# A nanobody against a sigma-70 region 2 domain

The binder covers a mostly helical surface, with a hydrophobic patch bordered by polar and acidic side chains. The target is an RNA polymerase sigma-70 region 2 domain-containing protein from Sphingobacteriia, and the binder is a 120-residue nanobody.

Target: MKEFEKYTDGEVIQKVVKGETKLFEIIIRRYNPFLYKIGRSYNYKHEDTQDLMQDTFIDVFIGLPKFENRSTLKTWIIKIMLNNCYKMQQKWSAKV

Starting binder: QVQLQESGGGLVQAGGSLRLSCAASGSGFYLLYAGWYRQAPGKEREQVAGINIIGRTNYADSVKGRFTISRDNDTVYLQMNSLKPEDTAVYYCAATVLYPGGPRGEEDYWGQGTQVTVSS

The two are predicted to dock like this:
């Protein structure tokens, strides 16, 4: 647990993009609680919140080489999660 | 190129336990989804268990409560308890991987399989 805390987000990004992709687990563990809170704040159930979190981490991982540090990684991940939550909410509204 | 290698299969008496392992090797990938499938002679391959990037699991109804999937980095495990003769099959590890900047996980990889035989 404490071994993962020694890397900054920037260090993890550099290593993951260079091929040390197992280190992405650090980002998942670090940001899981924040993303879960966001999903629950939209009143999504546990299972739907987890699906949104998975989609968010997929988007983050594939987008890492294009992350330009115009914001913190945290801010960027949260923005992606919020967009995913909004998109799902629109889909539910359209079904009604 | 990702390669998957299963191990831990064998012969066991009904009611017994086995633990299968699947080692993923290669460079530059991250496991998005991993799962165990099985195929008995004359039957179609069926999913047994799966685990996703955040650790969410799913199971076939026939194994719920008896089998447990887990992962540790690039190694995926299947703990099989209370084995029945009907569990006899070749067990395959399968995985979907991601690469930085790559597509959204359409490439599937399969191991060569490990035989599990449950005698009555």
């Amino acid at each position: 647990m404490k071994e993962f805390e020694k890397y900054t987000d920037g260090e993890v990004i550099q290593k993951v993009v260079k091929g040390e992709t197992k280190l992405f687990e650090i980002i998942i563990r670090r940001y899981n609680p924040f993303l879960y809170k966001i999903g629950r704040s939209y009143n999504y159930k546990h299972e739907d919140t987890q699906d949104l979190m998975q989609d968010t981490f997929i988007d983050v991982f594939i987008g890492l080489p294009k992350f330009e540090n115009r914001s913190t990684l945290k801010t960027w991940i949260i923005k992606i999660m919020l967009n995913n939550c909004y998109k799902m909410q629109q889909k539910w509204s359209a079904k009604v | 190129q990702v390669q998957l290698q299963e191990s831990g299969g064998g012969l066991v008496q009904a009611g017994g336990s086995l633990r299968l392992s699947c080692a993923a090797s290669g460079s530059g990938f991250y496991l998005l989804y991993a799962g165990w499938y099985r195929q008995a002679p004359g039957k179609e391959r069926e999913q047994v268990a799966g685990i996703n990037i955040i650790g969410r699991t799913n199971y076939a109804d026939s194994v719920k409560g008896r089998f447990t999937i887990s992962r540790d980095n690039d190694t995926v495990y299947l703990q099989m308890n209370s084995l029945k003769p009907e569990d006899t099959a070749v067990y395959y590890c399968a995985a979907t991987v991601l690469y930085p900047g790559g597509p959204r996980g359409e490439e599937d990889y399969w191991g060569q399989g490990t035989q599990v035989t449950v005698s009555s």

Numbering runs sequentially along each chain, not by an antibody scheme. All structures and outcomes here are computed, not measured. Each round makes substitutions in the baseline, the best binder so far, and is compared with it.

## Round 1: F29Y and G102P

Problem: What would you expect from F to Y at position 29 and G to P at position 102?

Solution: Probably much weaker binding. No reliable pose emerges. In the baseline, F29 in CDR1 hydrogen-bonds through its backbone to the target's T21, and G102 in CDR3 grazes its I62. Proline may restrict a turn that needs glycine, but neither substitution is tested alone.

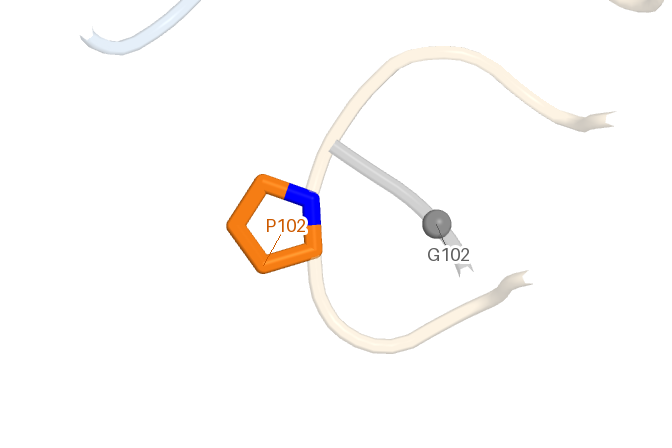
G102P laid onto the earlier pose, with the old side chain gray and the new orange; target residues, blue in close-ups, are too distant to appear. The close-ups each come from a single predicted structure, whose polar contacts are dashed; the text goes by what most predictions agree on, which may be fewer bonds.

## Round 2: Y30F and I54L

Problem: What's the verdict on Y to F at position 30 and I to L at position 54?

Solution: Favorable: stronger predicted binding. F30 keeps tyrosine's contacts with the target's T21, K22, F24, I28 and F61, and shedding the hydroxyl may suit this largely hydrophobic patch. L54 in CDR2 adds the target's Q54 to its packing against Q50, M53 and F57. Although the binder's R56 loses a hydrogen bond to the target's E47 backbone, both substitutions enter the baseline.

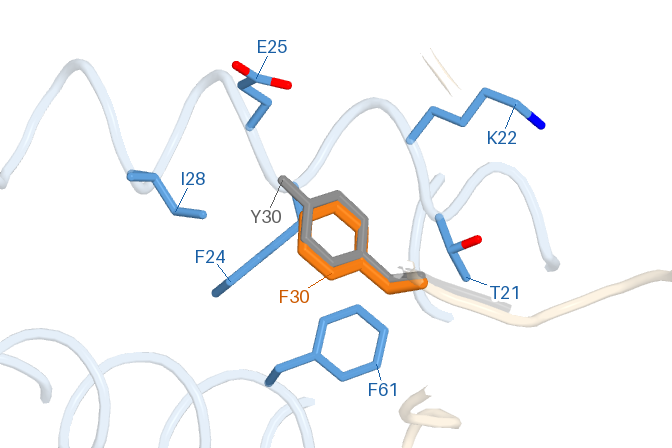
Y30F beside target residues T21, K22, F24, I28 and F61.

## Round 3: F30D and N52R

Problem: With F to D at position 30 and N to R at position 52, would the binder hold more firmly?

Solution: No, far less firmly, the prediction says. No dependable complex is modelled. Aspartate would put a charge where F30 meets hydrophobic side chains, and arginine may crowd the spot where N52 hydrogen-bonds to the target's Q54.

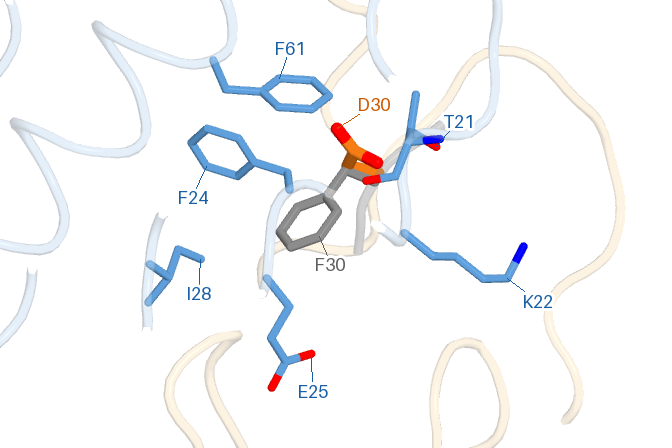
F30D laid onto the earlier pose, near the target's F24, I28 and F61.

## Round 4: G101R and P103L

Problem: Weaker or stronger: G to R at position 101 with P to L at position 103?

Solution: Much weaker in the model. The binder's placement becomes uncertain. G101 makes a backbone-to-backbone hydrogen bond with the target's I62, which P103 only brushes. Replacing both glycine and proline may reshape the turn that presents this bond.

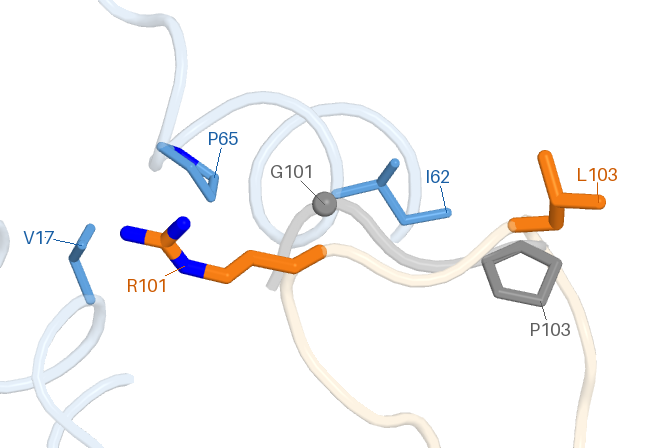
G101R and P103L with the target's V17, I62 and P65.

## Round 5: L32I, I53F and P103R

Problem: What should L to I at position 32, I to F at position 53 and P to R at position 103 do?

Solution: Probably strengthen binding. F53 keeps contact with the target's I28 and Q54 and reaches F57 and I58, while position 32 withdraws from Q54 and nearly leaves I58. R103, like proline, only skims the target's I62. The binder's R56 regains its bond to E47, though some packing elsewhere is lost. The ring's wider reach is a plausible, unisolated cause, and all three substitutions carry forward.

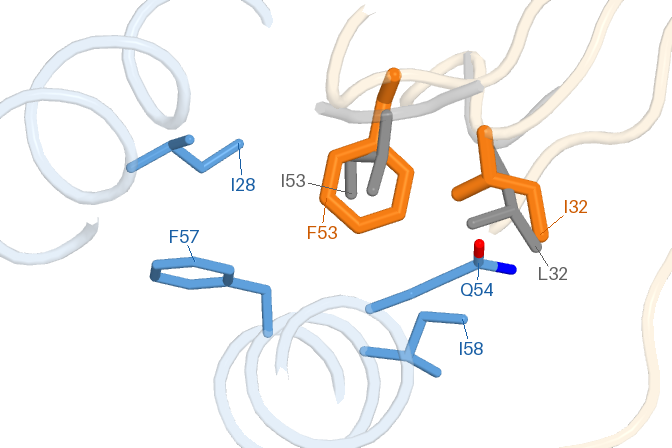
I53F and L32I against the target's I28, Q54, F57 and I58.

## Round 6: L98S and R104A

Problem: How do L to S at position 98 and R to A at position 104 fare?

Solution: Unfavorably: much weaker predicted binding. In CDR3, S98 keeps the target's F61 but loses I58. Alanine gives up R104's salt bridges to the target's D55 and D59 and its packing on I58 and I62. Shortening these side chains thus removes both hydrophobic cover and charge pairing.

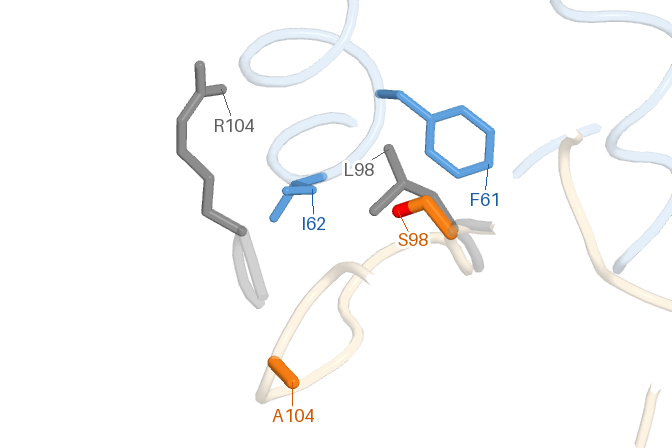
R104A and L98S near the target's F61 and I62, with the old binder laid onto the new pose.

## Round 7: N52D and E107P

Problem: Would N to D at position 52 and E to P at position 107 tighten the hold?

Solution: Yes, a firmer hold is predicted. Position 52 loses its hydrogen bond to the target's Q54, but the binder's R56 now bonds to Q54 instead of E47 and packs against Q50. The binder's P100 also regains the target's P65. Position 107 has no steady contact before or after, so any effect there is presumably indirect. Both substitutions join the baseline.

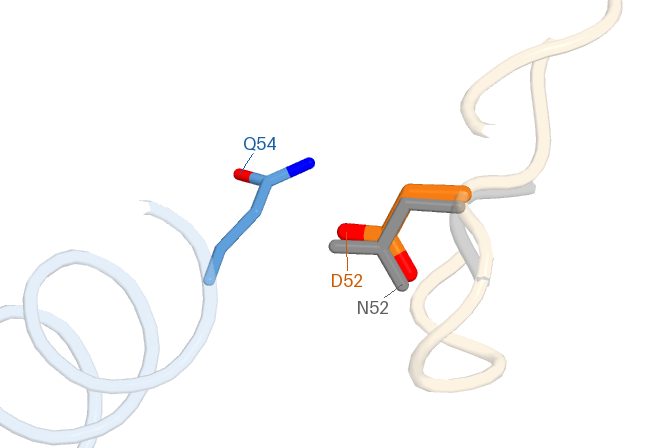
N52D beside the target's Q54.

## Round 8: F30I and F53L

Problem: Weaker or stronger: F to I at position 30 with F to L at position 53?

Solution: Weaker, as computed. I30 loses the target's I28, while L53 keeps only I28, giving up Q54, F57 and I58. The binder's R56 also loses its bond to Q54. These smaller side chains appear to cover the patch less well than rings, despite some new packing elsewhere.

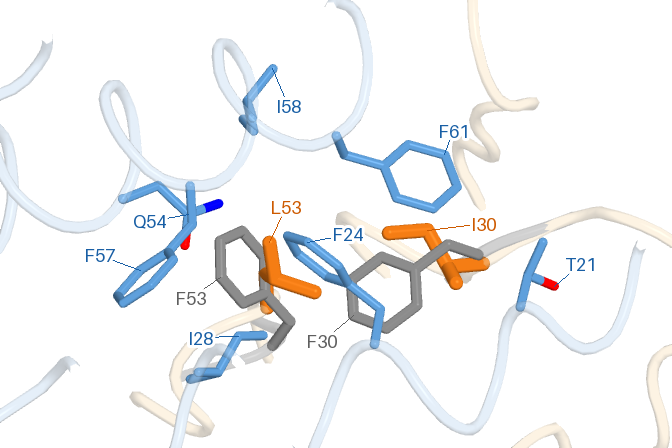
F30I and F53L with target residues including F24, I28, F57 and I58.

## Round 9: F30E, L98Y and R104E

Problem: What do you expect of F to E at position 30, L to Y at position 98 and R to E at position 104?

Solution: Probably a large loss of binding. The model finds no convincing pose. E30 would bring charge to the hydrophobic patch, and E104 would face the target's acidic D55 and D59. Tyrosine may also fit poorly where L98 meets the target's I58, F61 and I62.

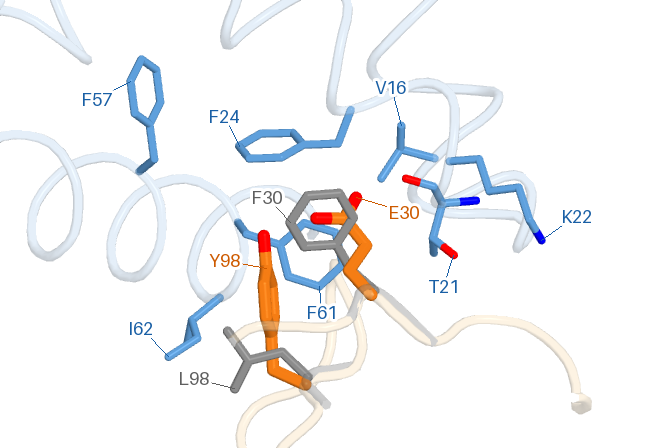
L98Y and F30E laid onto the earlier pose, near the target's F24, F61 and I62.

## Round 10: R56P and R104Y

Problem: What's the verdict on R to P at position 56 and R to Y at position 104?

Solution: Unfavorable: far weaker modelled binding. P56 loses the salt bridge to the target's D51 and the hydrogen bond to Q54. Y104 still rests on the target's I58 but no longer pairs with D55 and D59. Packing apparently cannot replace positive charge along this acidic stretch.

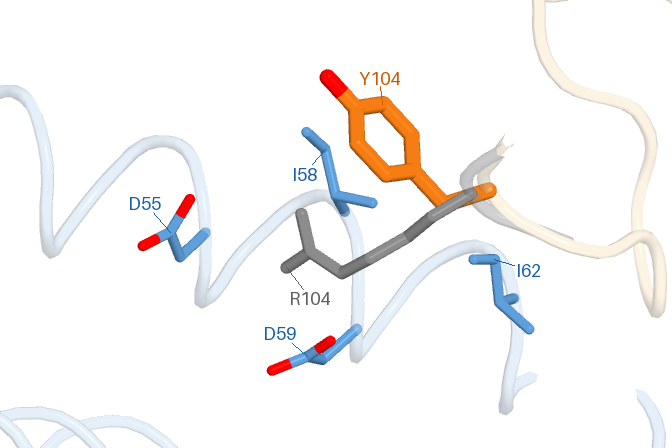
R104Y with the target's D55, I58, D59 and I62.

## Round 11: F30L and E106P

Problem: Would F to L at position 30 and E to P at position 106 give a firmer grip?

Solution: No, a much looser one is expected. L30 retains the target's F24 and F61 but loses T21 and I28, suggesting that leucine underfills the site. Position 106 makes no steady contact either way, though proline could disturb CDR3.

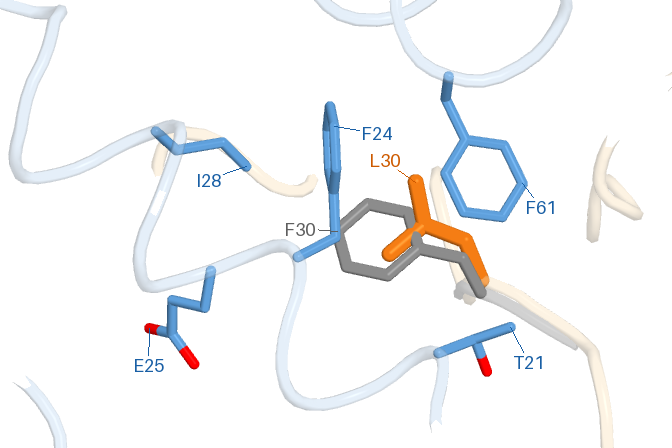
F30L beside the target's T21, F24, I28 and F61.

## Round 12: F30Y and P100I

Problem: Weaker or stronger: F to Y at position 30 with P to I at position 100?

Solution: Far weaker, by prediction. No trustworthy pose results. P100 lies against the target's T21, F61 and P65, and its rigidity may shape CDR3. The starting binder accommodates Y30, which casts suspicion on I100 without proving it responsible.

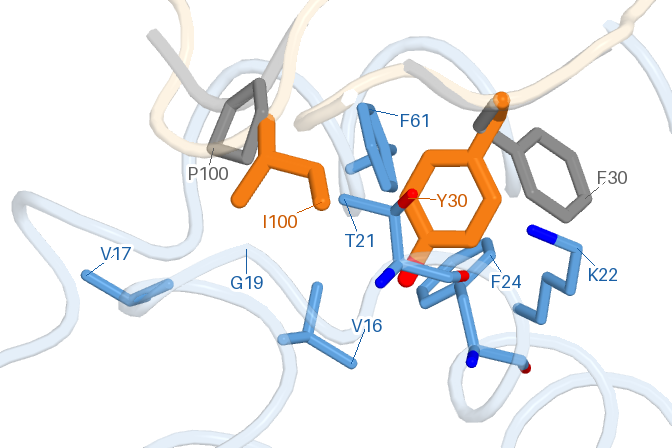
F30Y and P100I laid onto the earlier pose, near the target's T21, F24 and F61.

## Round 13: F30Q and D52L

Problem: What might F to Q at position 30 and D to L at position 52 do?

Solution: Probably weaken binding greatly. Q30 hydrogen-bonds to the target's T21 backbone and keeps F61, but leaves F24 and I28. L52 packs against the target's Q54, while the binder's R56 loses Q50 and Q54. The new contacts seem a poor trade for those lost.

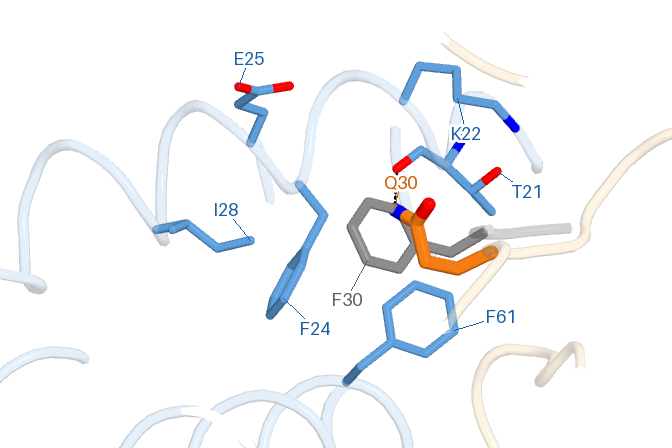
F30Q beside the target's T21, F24, I28 and F61.

## Round 14: G28N and F29Q

Problem: What's the verdict on G to N at position 28 and F to Q at position 29?

Solution: Unfavorable: weaker predicted binding. N28 packs against the target's G19, which glycine only grazes, and Q29 preserves the backbone bond to T21. The binder's F30 loses T21, hinting at a shift in CDR1, but the contacts do not fully explain the decline.

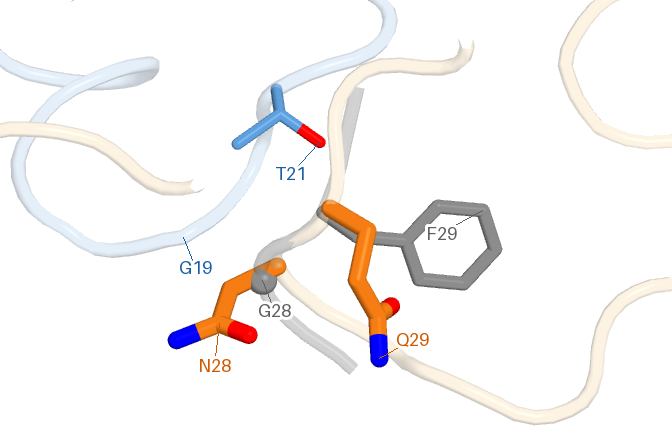
G28N and F29Q with the target's G19 and T21.

## Round 15: G28R, F30Y and R104V

Problem: Would the binder hold better with G to R at position 28, F to Y at position 30 and R to V at position 104?

Solution: No, far less firmly in the prediction. Its pose cannot be established. Valine cannot reproduce R104's salt bridges to the target's D55 and D59, R28 adds bulk near its G19 and T21, and Y30 restores the hydroxyl. Their effects cannot be separated.

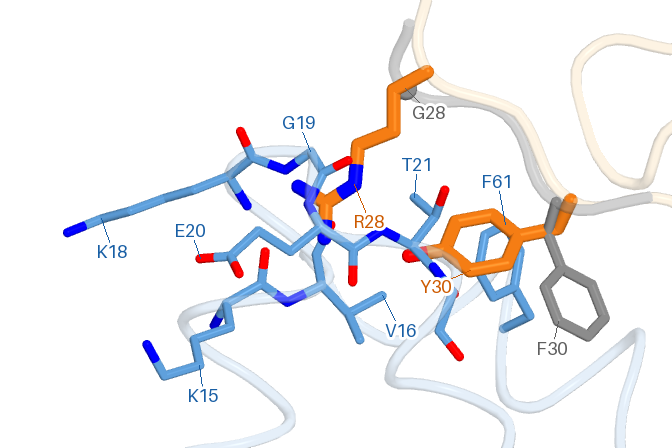
F30Y and G28R laid onto the earlier pose, near the target's G19, T21, K22 and F61.

## Round 16: L98F and R103L

Problem: Weaker or stronger: L to F at position 98 with R to L at position 103?

Solution: Much weaker, as modelled. F98 meets the same target residues as leucine, I58, F61 and I62, and position 103 still only brushes I62. The binder's F30 loses T21 and its I32 gains I58. These modest changes do not account for so large a drop.

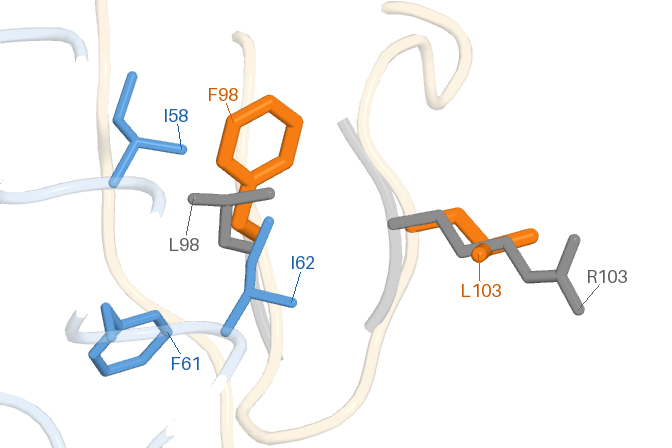
L98F and R103L with the target's I58, F61 and I62.

## What this target wants

The best design comes from round 7 and carries Y30F, L32I, N52D, I53F, I54L, P103R and E107P. It is predicted to bind far better than the start, with moderate confidence in its interface.

Final binder: QVQLQESGGGLVQAGGSLRLSCAASGSGFFLIYAGWYRQAPGKEREQVAGIDFLGRTNYADSVKGRFTISRDNDTVYLQMNSLKPEDTAVYYCAATVLYPGGRRGEPDYWGQGTQVTVSS

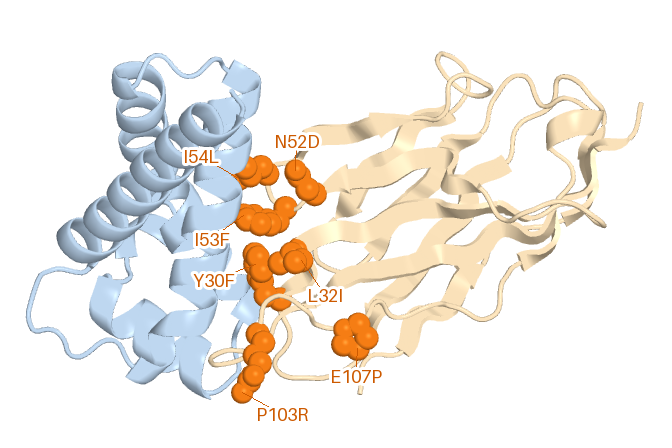
The final complex, with the target pale blue, the binder pale orange and side chains that differ from the start as orange spheres.

The predictions favor phenylalanines at binder positions 30 and 53 and leucine at 98, together covering the target's F24, I28, F57, I58, F61 and I62. They favor arginines at 56 and 104, facing the target's D51, D55 and D59. The binder's P100 and G101 fit against the target's F61, I62 and P65, while its F29 backbone bonds to T21 and its framework D74 pairs with K22.

They disfavor smaller, polar or charged side chains at 30, loss of either arginine, and changes to the turn at 100 to 102. Because substitutions always come in groups, each of these preferences is an inference.